The target is a DUF3846 domain-containing protein from Lentisphaerota.

Target sequence: MRGIKINPADRTITEVDVPNPNKSLQGLYDLIGCDLVQLVELDRGIILCCDEEGKLKPVTGAFTFFGNEELVIAGNAVILGGDASRFGKLHENIASFDMIVQWVAPEDVPEPKITLIPLAEERI

Starting nanobody, numbered sequentially along the chain: QVQLVESGGGLVQAGGSLRLSCAASGSTISSFILGWYRQAPGKERELVAAIDGDGSRTYYADSVKGRFTISRDNAKNTVYLQMNSLKPEDTAVYYCAALDLSTFYPYWGQGTQVTVSS

Predicted complex (target, then binder):
Amino acid sequence: MRGIKINPADRTITEVDVPNPNKSLQGLYDLIGCDLVQLVELDRGIILCCDEEGKLKPVTGAFTFFGNEELVIAGNAVILGGDASRFGKLHENIASFDMIVQWVAPEDVPEPKITLIPLAEERI
Amino acid sequence: QVQLVESGGGLVQAGGSLRLSCAASGSTISSFILGWYRQAPGKERELVAAIDGDGSRTYYADSVKGRFTISRDNAKNTVYLQMNSLKPEDTAVYYCAALDLSTFYPYWGQGTQVTVSS
Repeated sequence: MRGIKINPADRTITEVDVPNPNKSLQGLYDLIGCDLVQLVELDRGIILCCDEEGKLKPVTGAFTFFGNEELVIAGNAVILGGDASRFGKLHENIASFDMIVQWVAPEDVPEPKITLIPLAEERI
Repeated sequence: QVQLVESGGGLVQAGGSLRLSCAASGSTISSFILGWYRQAPGKERELVAAIDGDGSRTYYADSVKGRFTISRDNAKNTVYLQMNSLKPEDTAVYYCAALDLSTFYPYWGQGTQVTVSS
């Protein structure tokens, strides 16, 4: 299935083939280098797949999107078409993503926000 | 449909300056993300600079930061690239690009040659 891969450590954006992503997430795990994938809808029919724990690991590279700089992604990502329930072929030109992807140095990645929630069950 | 036409390319000595212009026709580009790409022979096309619709945010490749300035004039439907302190490695065909975020559709110019002699 045609998609694109964003590699912020190398600062590259490339076309990729994702093996049967509706049957198995293994292709996405391998391309991103993770075992837990987060899905983010960038626009209607455009799905960003990224490492849900990317900011909790050593950051070797990061990126954001021009016009949505609050969304900082640490590590590799893959963009596919479709929606969160079913992936599809990405039809959009790679140049559109070149224009909106902005590289973020690892030291400029915001720390994960940690909300302290009192435990409902105290073992005392 | 948007058509983009670049101008201002040419031959310049190292350390010199050039100003590229890109005029759009067929539709207003005031809400588009505008950019300049370049491609040297045997290399992949690279994004050099980009600017958002109101000009409040800009992007520059590390290789051109501090030397190049992107700007836009929405009244003239035009984007500019001011290139200062030019180096031989800046030699490339420079392409204007305009991205309509509502469709994710990129429009391209025909390119203008920039040649920097040592």

All structures and changes in binding described here come from computation, not from measurement.

What happens if the binder takes D to F at position 52 and R to V at position 57, both in CDR2, plus F to R at position 104 in CDR3? The starting nanobody, our template, cannot be placed reliably on the target, so what these residues touch is unknown.

Result: The mutant is predicted to destabilize the complex. Its placement is also uncertain, leaving no contacts to explain the loss.

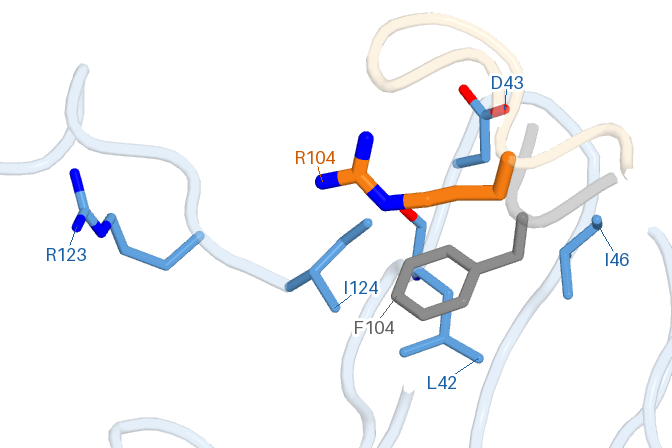
F to R at position 104 near target D43, I46 and R123, with the old binder laid onto the new pose, the old side chain gray, the new one orange and target residues blue. Dashes in these pictures mark polar contacts in a single prediction; the text counts only contacts that most of the models share.

What about D to M at position 52 and T to M at position 58 in CDR2, with F to Q at position 104?

Result: Destabilization is predicted here too. No dependable pose emerges, and the mutations cannot be judged separately.

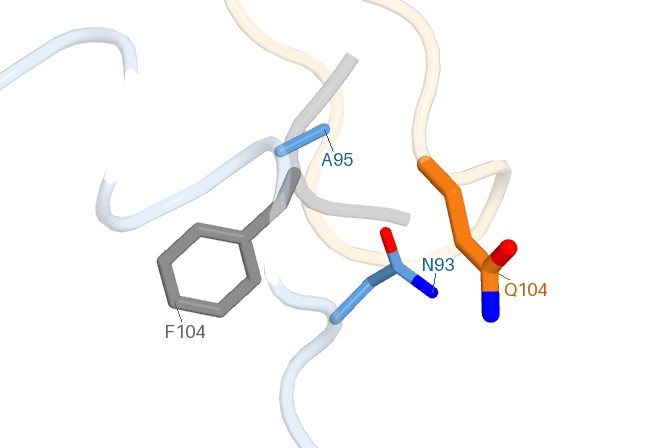
F to Q at position 104 near target N93 and A95, with the old binder laid onto the new pose.

How does the template respond to I to W at position 51 in CDR2, together with L to Y at position 99 and F to Y at position 104 in CDR3?

Result: These mutations are predicted to destabilize the complex. All add bulk, but without a trustworthy pose, crowding is only a guess.

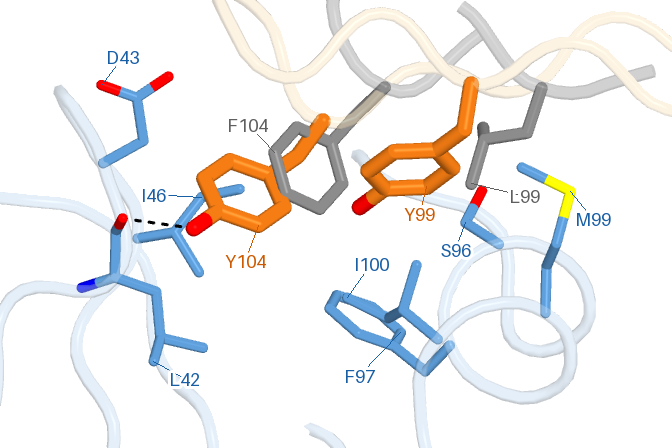
F to Y at position 104 and L to Y at position 99, with target I46, S96, F97 and M99.

What does F to L at position 104 do alone?

Result: Predicted stability is about the same, and the template keeps F104. The pose remains unresolved, though leucine may preserve enough hydrophobic character to stand in for the ring.

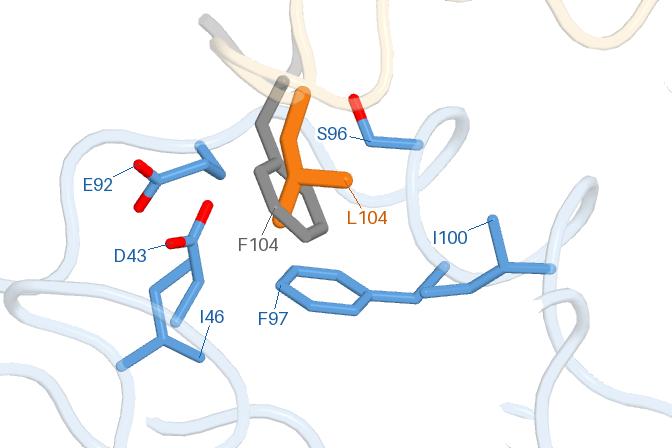
F to L at position 104, with target I46, E92, F97 and I100.

What follows from combining D to Y at position 52 with two CDR3 mutations, L to M at position 99 and P to S at position 106?

Result: The combination is predicted to destabilize the complex. Its binding geometry is too uncertain to suggest why.

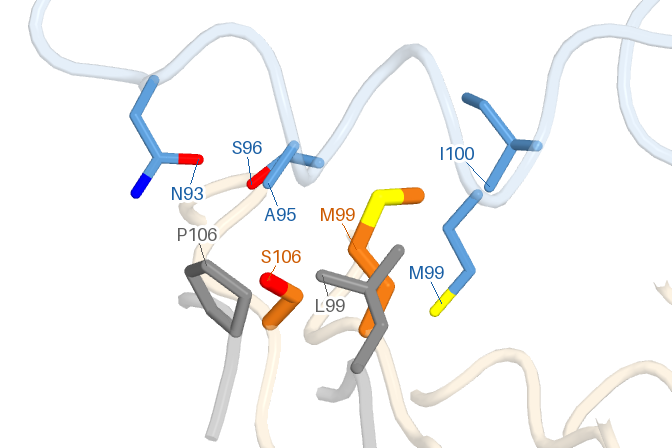
L to M at position 99 and P to S at position 106, with target N93, A95, S96 and M99.

Does it matter if the only mutation is L to V at position 99?

Result: The complex is predicted to be about as stable as before, so L99 stays. There is still no reliable pose, but a smaller aliphatic side chain seems tolerated.

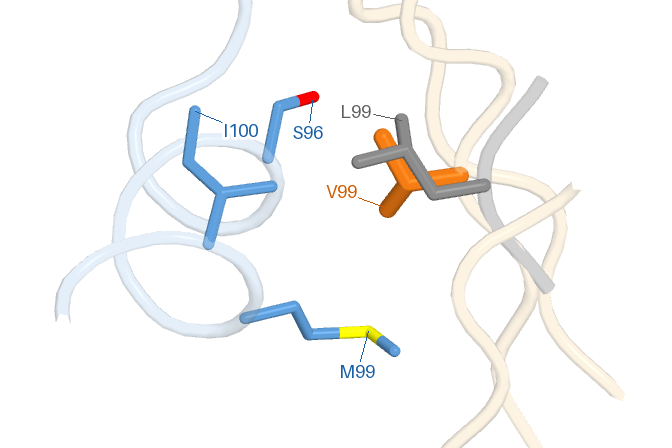
L to V at position 99, with target S96, M99 and I100.

And L to Y at position 99, by itself?

Result: Tyrosine is predicted to destabilize the complex. Contacts remain unknown, but the comparison with leucine and valine suggests that a large ring with a polar tip suits this position poorly.

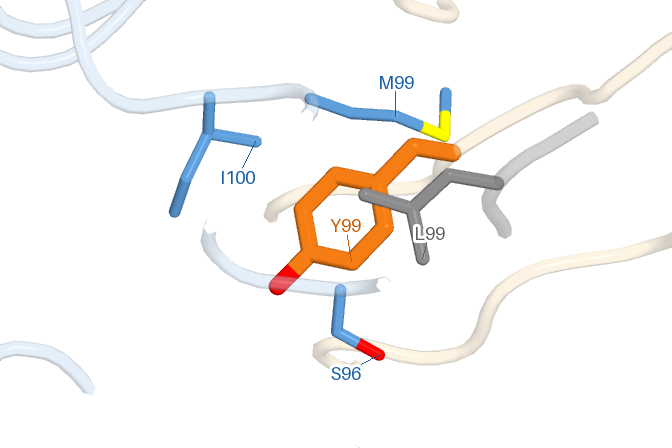
L to Y at position 99, with target S96, M99 and I100.

What is the effect of Y to R at position 59, which puts a positive charge in CDR2 in place of a ring whose contacts are unknown?

Result: This mutation is predicted to stabilize the complex, and the mutant becomes the template. A credible pose now appears. Binder R59 forms a salt bridge with target D98, hydrogen bonds to the backbone of target D98 and V101, and rests against target W103. Its long, charged side chain probably provides an anchor that tyrosine cannot.

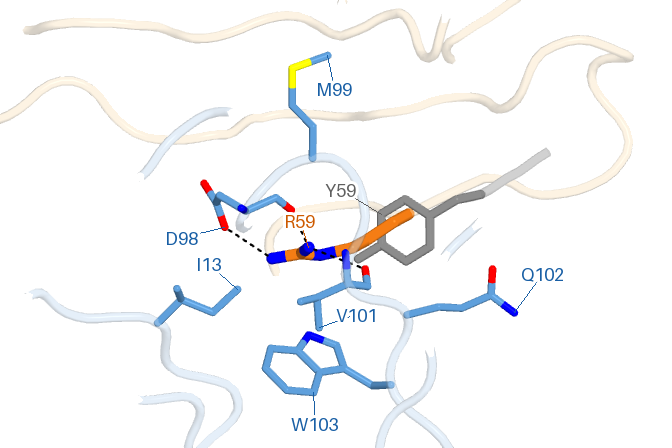
Y to R at position 59, with target D98, V101 and W103.

With R59 in place, what comes of D to K at position 52, A to Y at position 97 in CDR3 and F to R at position 104? In the template, binder D52 lies against target F66 and binder A97 against target M99. Binder F104 nestles among target I46, E92, S96, F97 and I100, with a backbone hydrogen bond to S96.

Result: The mutant is predicted to destabilize the complex and loses its defined pose. Putting a charge into the largely hydrophobic surroundings of position 104 is a plausible cause, although either other mutation could contribute.

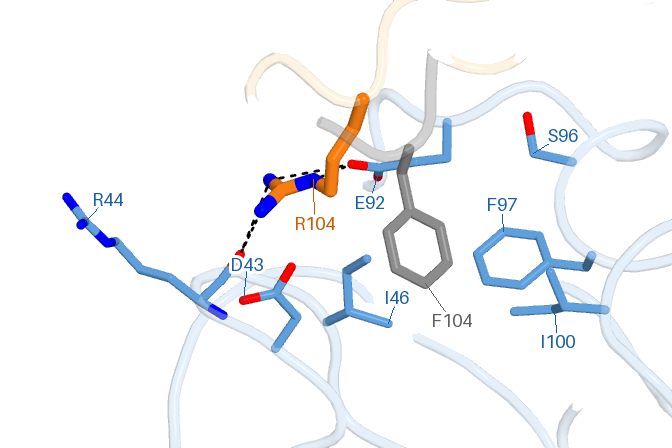
F to R at position 104, with target I46, E92, S96, F97 and I100.

What about A to W at position 50 in CDR2, where the alanine only grazes target M99?

Result: The prediction is a destabilized complex, with no reliable placement. The large indole may not fit the way this template sits on the target.

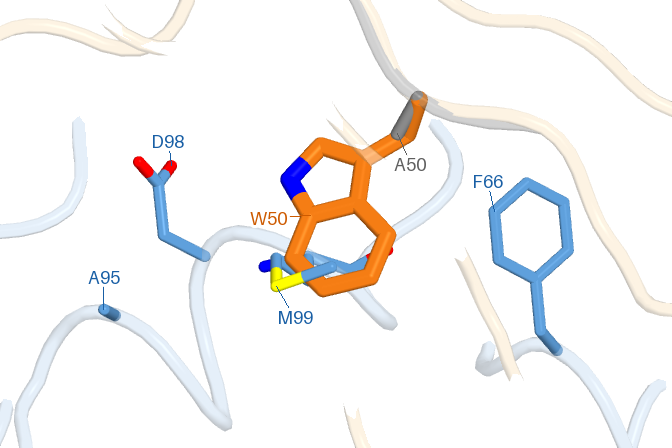
A to W at position 50 near target F66, D98 and M99, with the mutant laid onto the template's pose.

Binder A98, in CDR3, also just brushes target M99. How does A to M at position 98 fare?

Result: Predicted stability hardly moves, and the alanine is retained. Methionine makes the same marginal contact with target M99, so its extra length apparently adds little to the interface.

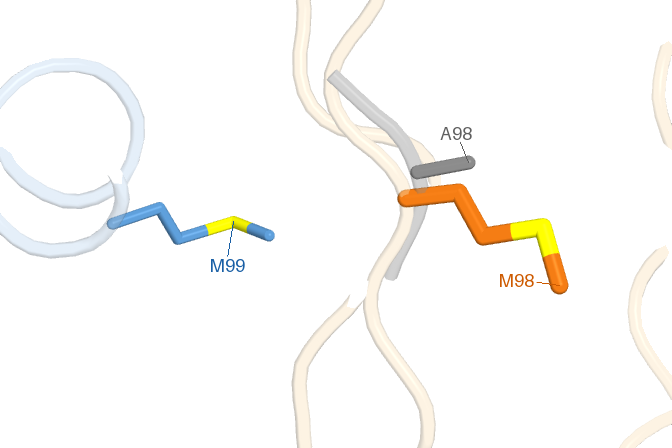
A to M at position 98, with target M99.

Binder R57 leans on target F66 and E69 and forms a salt bridge with the latter. What happens with R to Y at position 57?

Result: Tyrosine is predicted to stabilize the complex and joins R59 in the template. The salt bridge is gone, and Y57 makes only glancing contact with target Q102, while binder I33 gains contact with target I100. Better packing elsewhere may be responsible, since the tyrosine's own contacts do not explain the gain.

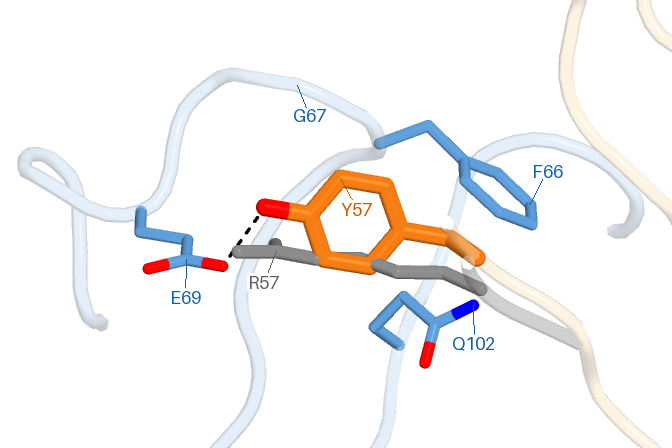
R to Y at position 57, with target F66, G67, E69 and Q102.

What if this template takes A to W at position 50, R to Y at position 59 and, in CDR3, Y to E at position 105? Binder A50 and Y105 lightly touch target M99 and S96, respectively. Binder R59 holds its salt bridge to target D98 and its hydrogen bonds to the backbone of D98 and V101.

Result: Together these mutations are predicted to stabilize the complex greatly, and all three enter the template. The pose shifts. Binder W50 now presses against target F66 and M99, binder Y59 meets target G67, and binder E105 hydrogen bonds to target N93.

In the binder's framework, Y37 trades a hydrogen bond with target D98 for one with the backbone of target M99, L47 reaches target Q102, and D62 comes near the like-charged target E69. Binder I33 loses contact with target M99 and I100.

Covering a hydrophobic patch with tryptophan while adding a polar link from CDR3 could explain the gain, but no single mutation can take the credit. The same tryptophan is unfavorable alone in an earlier template, so its value seems to depend on its neighbors and the pose.

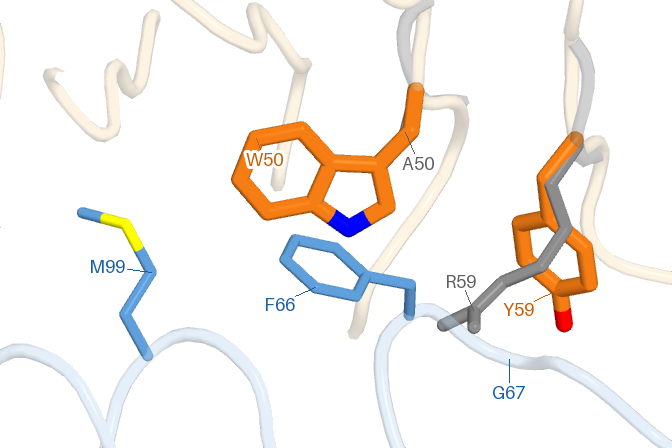
R to Y at position 59 and A to W at position 50 near target F66, G67 and M99, with the old binder laid onto the new pose.

How does CDR3 take A to V at position 98, L to I at position 101 and E to I at position 105? Binder A98 and L101 only skim target M99 and D43, respectively, while binder E105 has its hydrogen bond to target N93.

Result: Strong destabilization is predicted, and the mutant can no longer be placed with confidence. Isoleucine's side chain cannot make that hydrogen bond, which may account for the loss, though the other two branched residues could also distort the loop.

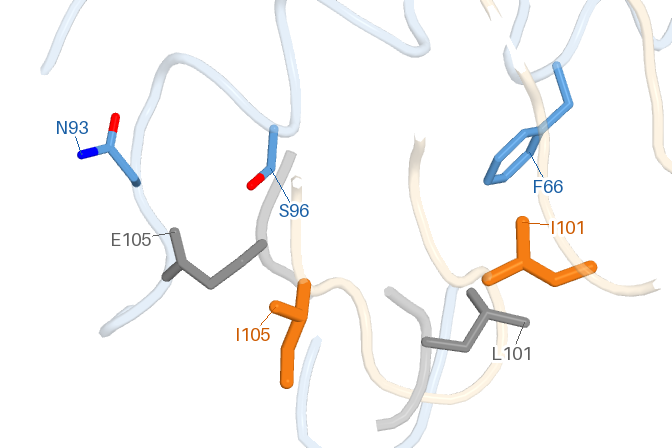
L to I at position 101 and E to I at position 105, with target F66, N93 and S96.

What does E to G at position 105 do alone, at the residue that hydrogen bonds to target N93?

Result: This single mutation is predicted to destabilize the complex severely, leaving no dependable pose, so E105 stays. Glycine and isoleucine both lack a polar side chain, which supports a role for the bond to target N93. Glycine may also make the loop too flexible.

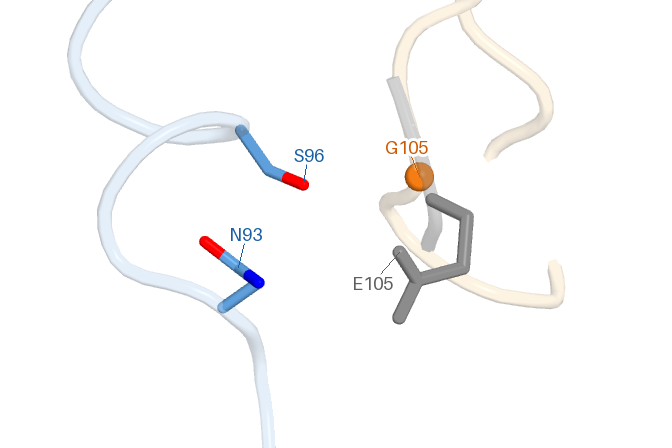
E to G at position 105, with target N93 and S96.

The best design overall carries A to W at position 50, R to Y at position 57 and Y to E at position 105, with position 59 back to its original tyrosine. It is predicted to form a far more stable complex than the starting nanobody, although the modelled interface is only moderately certain.

Its sequence is: QVQLVESGGGLVQAGGSLRLSCAASGSTISSFILGWYRQAPGKERELVAWIDGDGSYTYYADSVKGRFTISRDNAKNTVYLQMNSLKPEDTAVYYCAALDLSTFEPYWGQGTQVTVSS

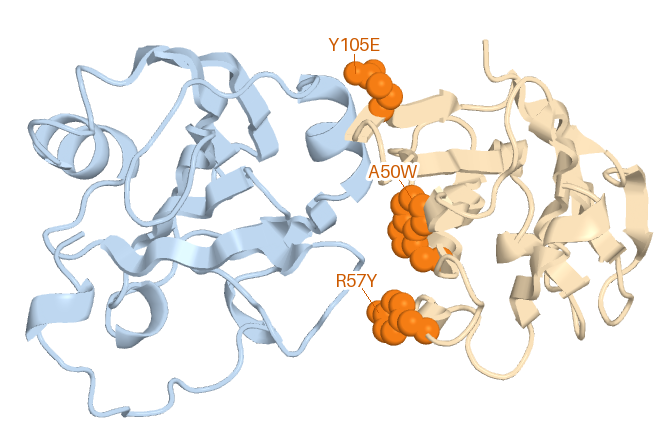
The whole final complex, with the target pale blue, the binder pale orange and side chains that differ from the start as orange spheres.

The predictions favor a binder that covers target F66 and M99 with hydrophobic side chains. Binder W50 spans both, while binder I33, L47 and L99 meet F66, and binder Y37, A97, P106 and W108 surround M99. In CDR3, they favor a hydrophobic residue at position 104 against target I46 and F97, and glutamate at position 105 to hydrogen bond with target N93. In CDR2, tyrosine is preferred to arginine at position 57, while position 59 appears to depend on the pose, with arginine reaching target D98 in the earlier one and tyrosine meeting target G67 in the final one.

The predictions argue against glycine at binder position 105 and tyrosine at position 99. Isoleucine at 105, polar or charged residues at 104 and replacements of binder D52 also look risky, though they appear only alongside other mutations. Tryptophan at position 50 is favored only in the company of binder Y57, Y59 and E105.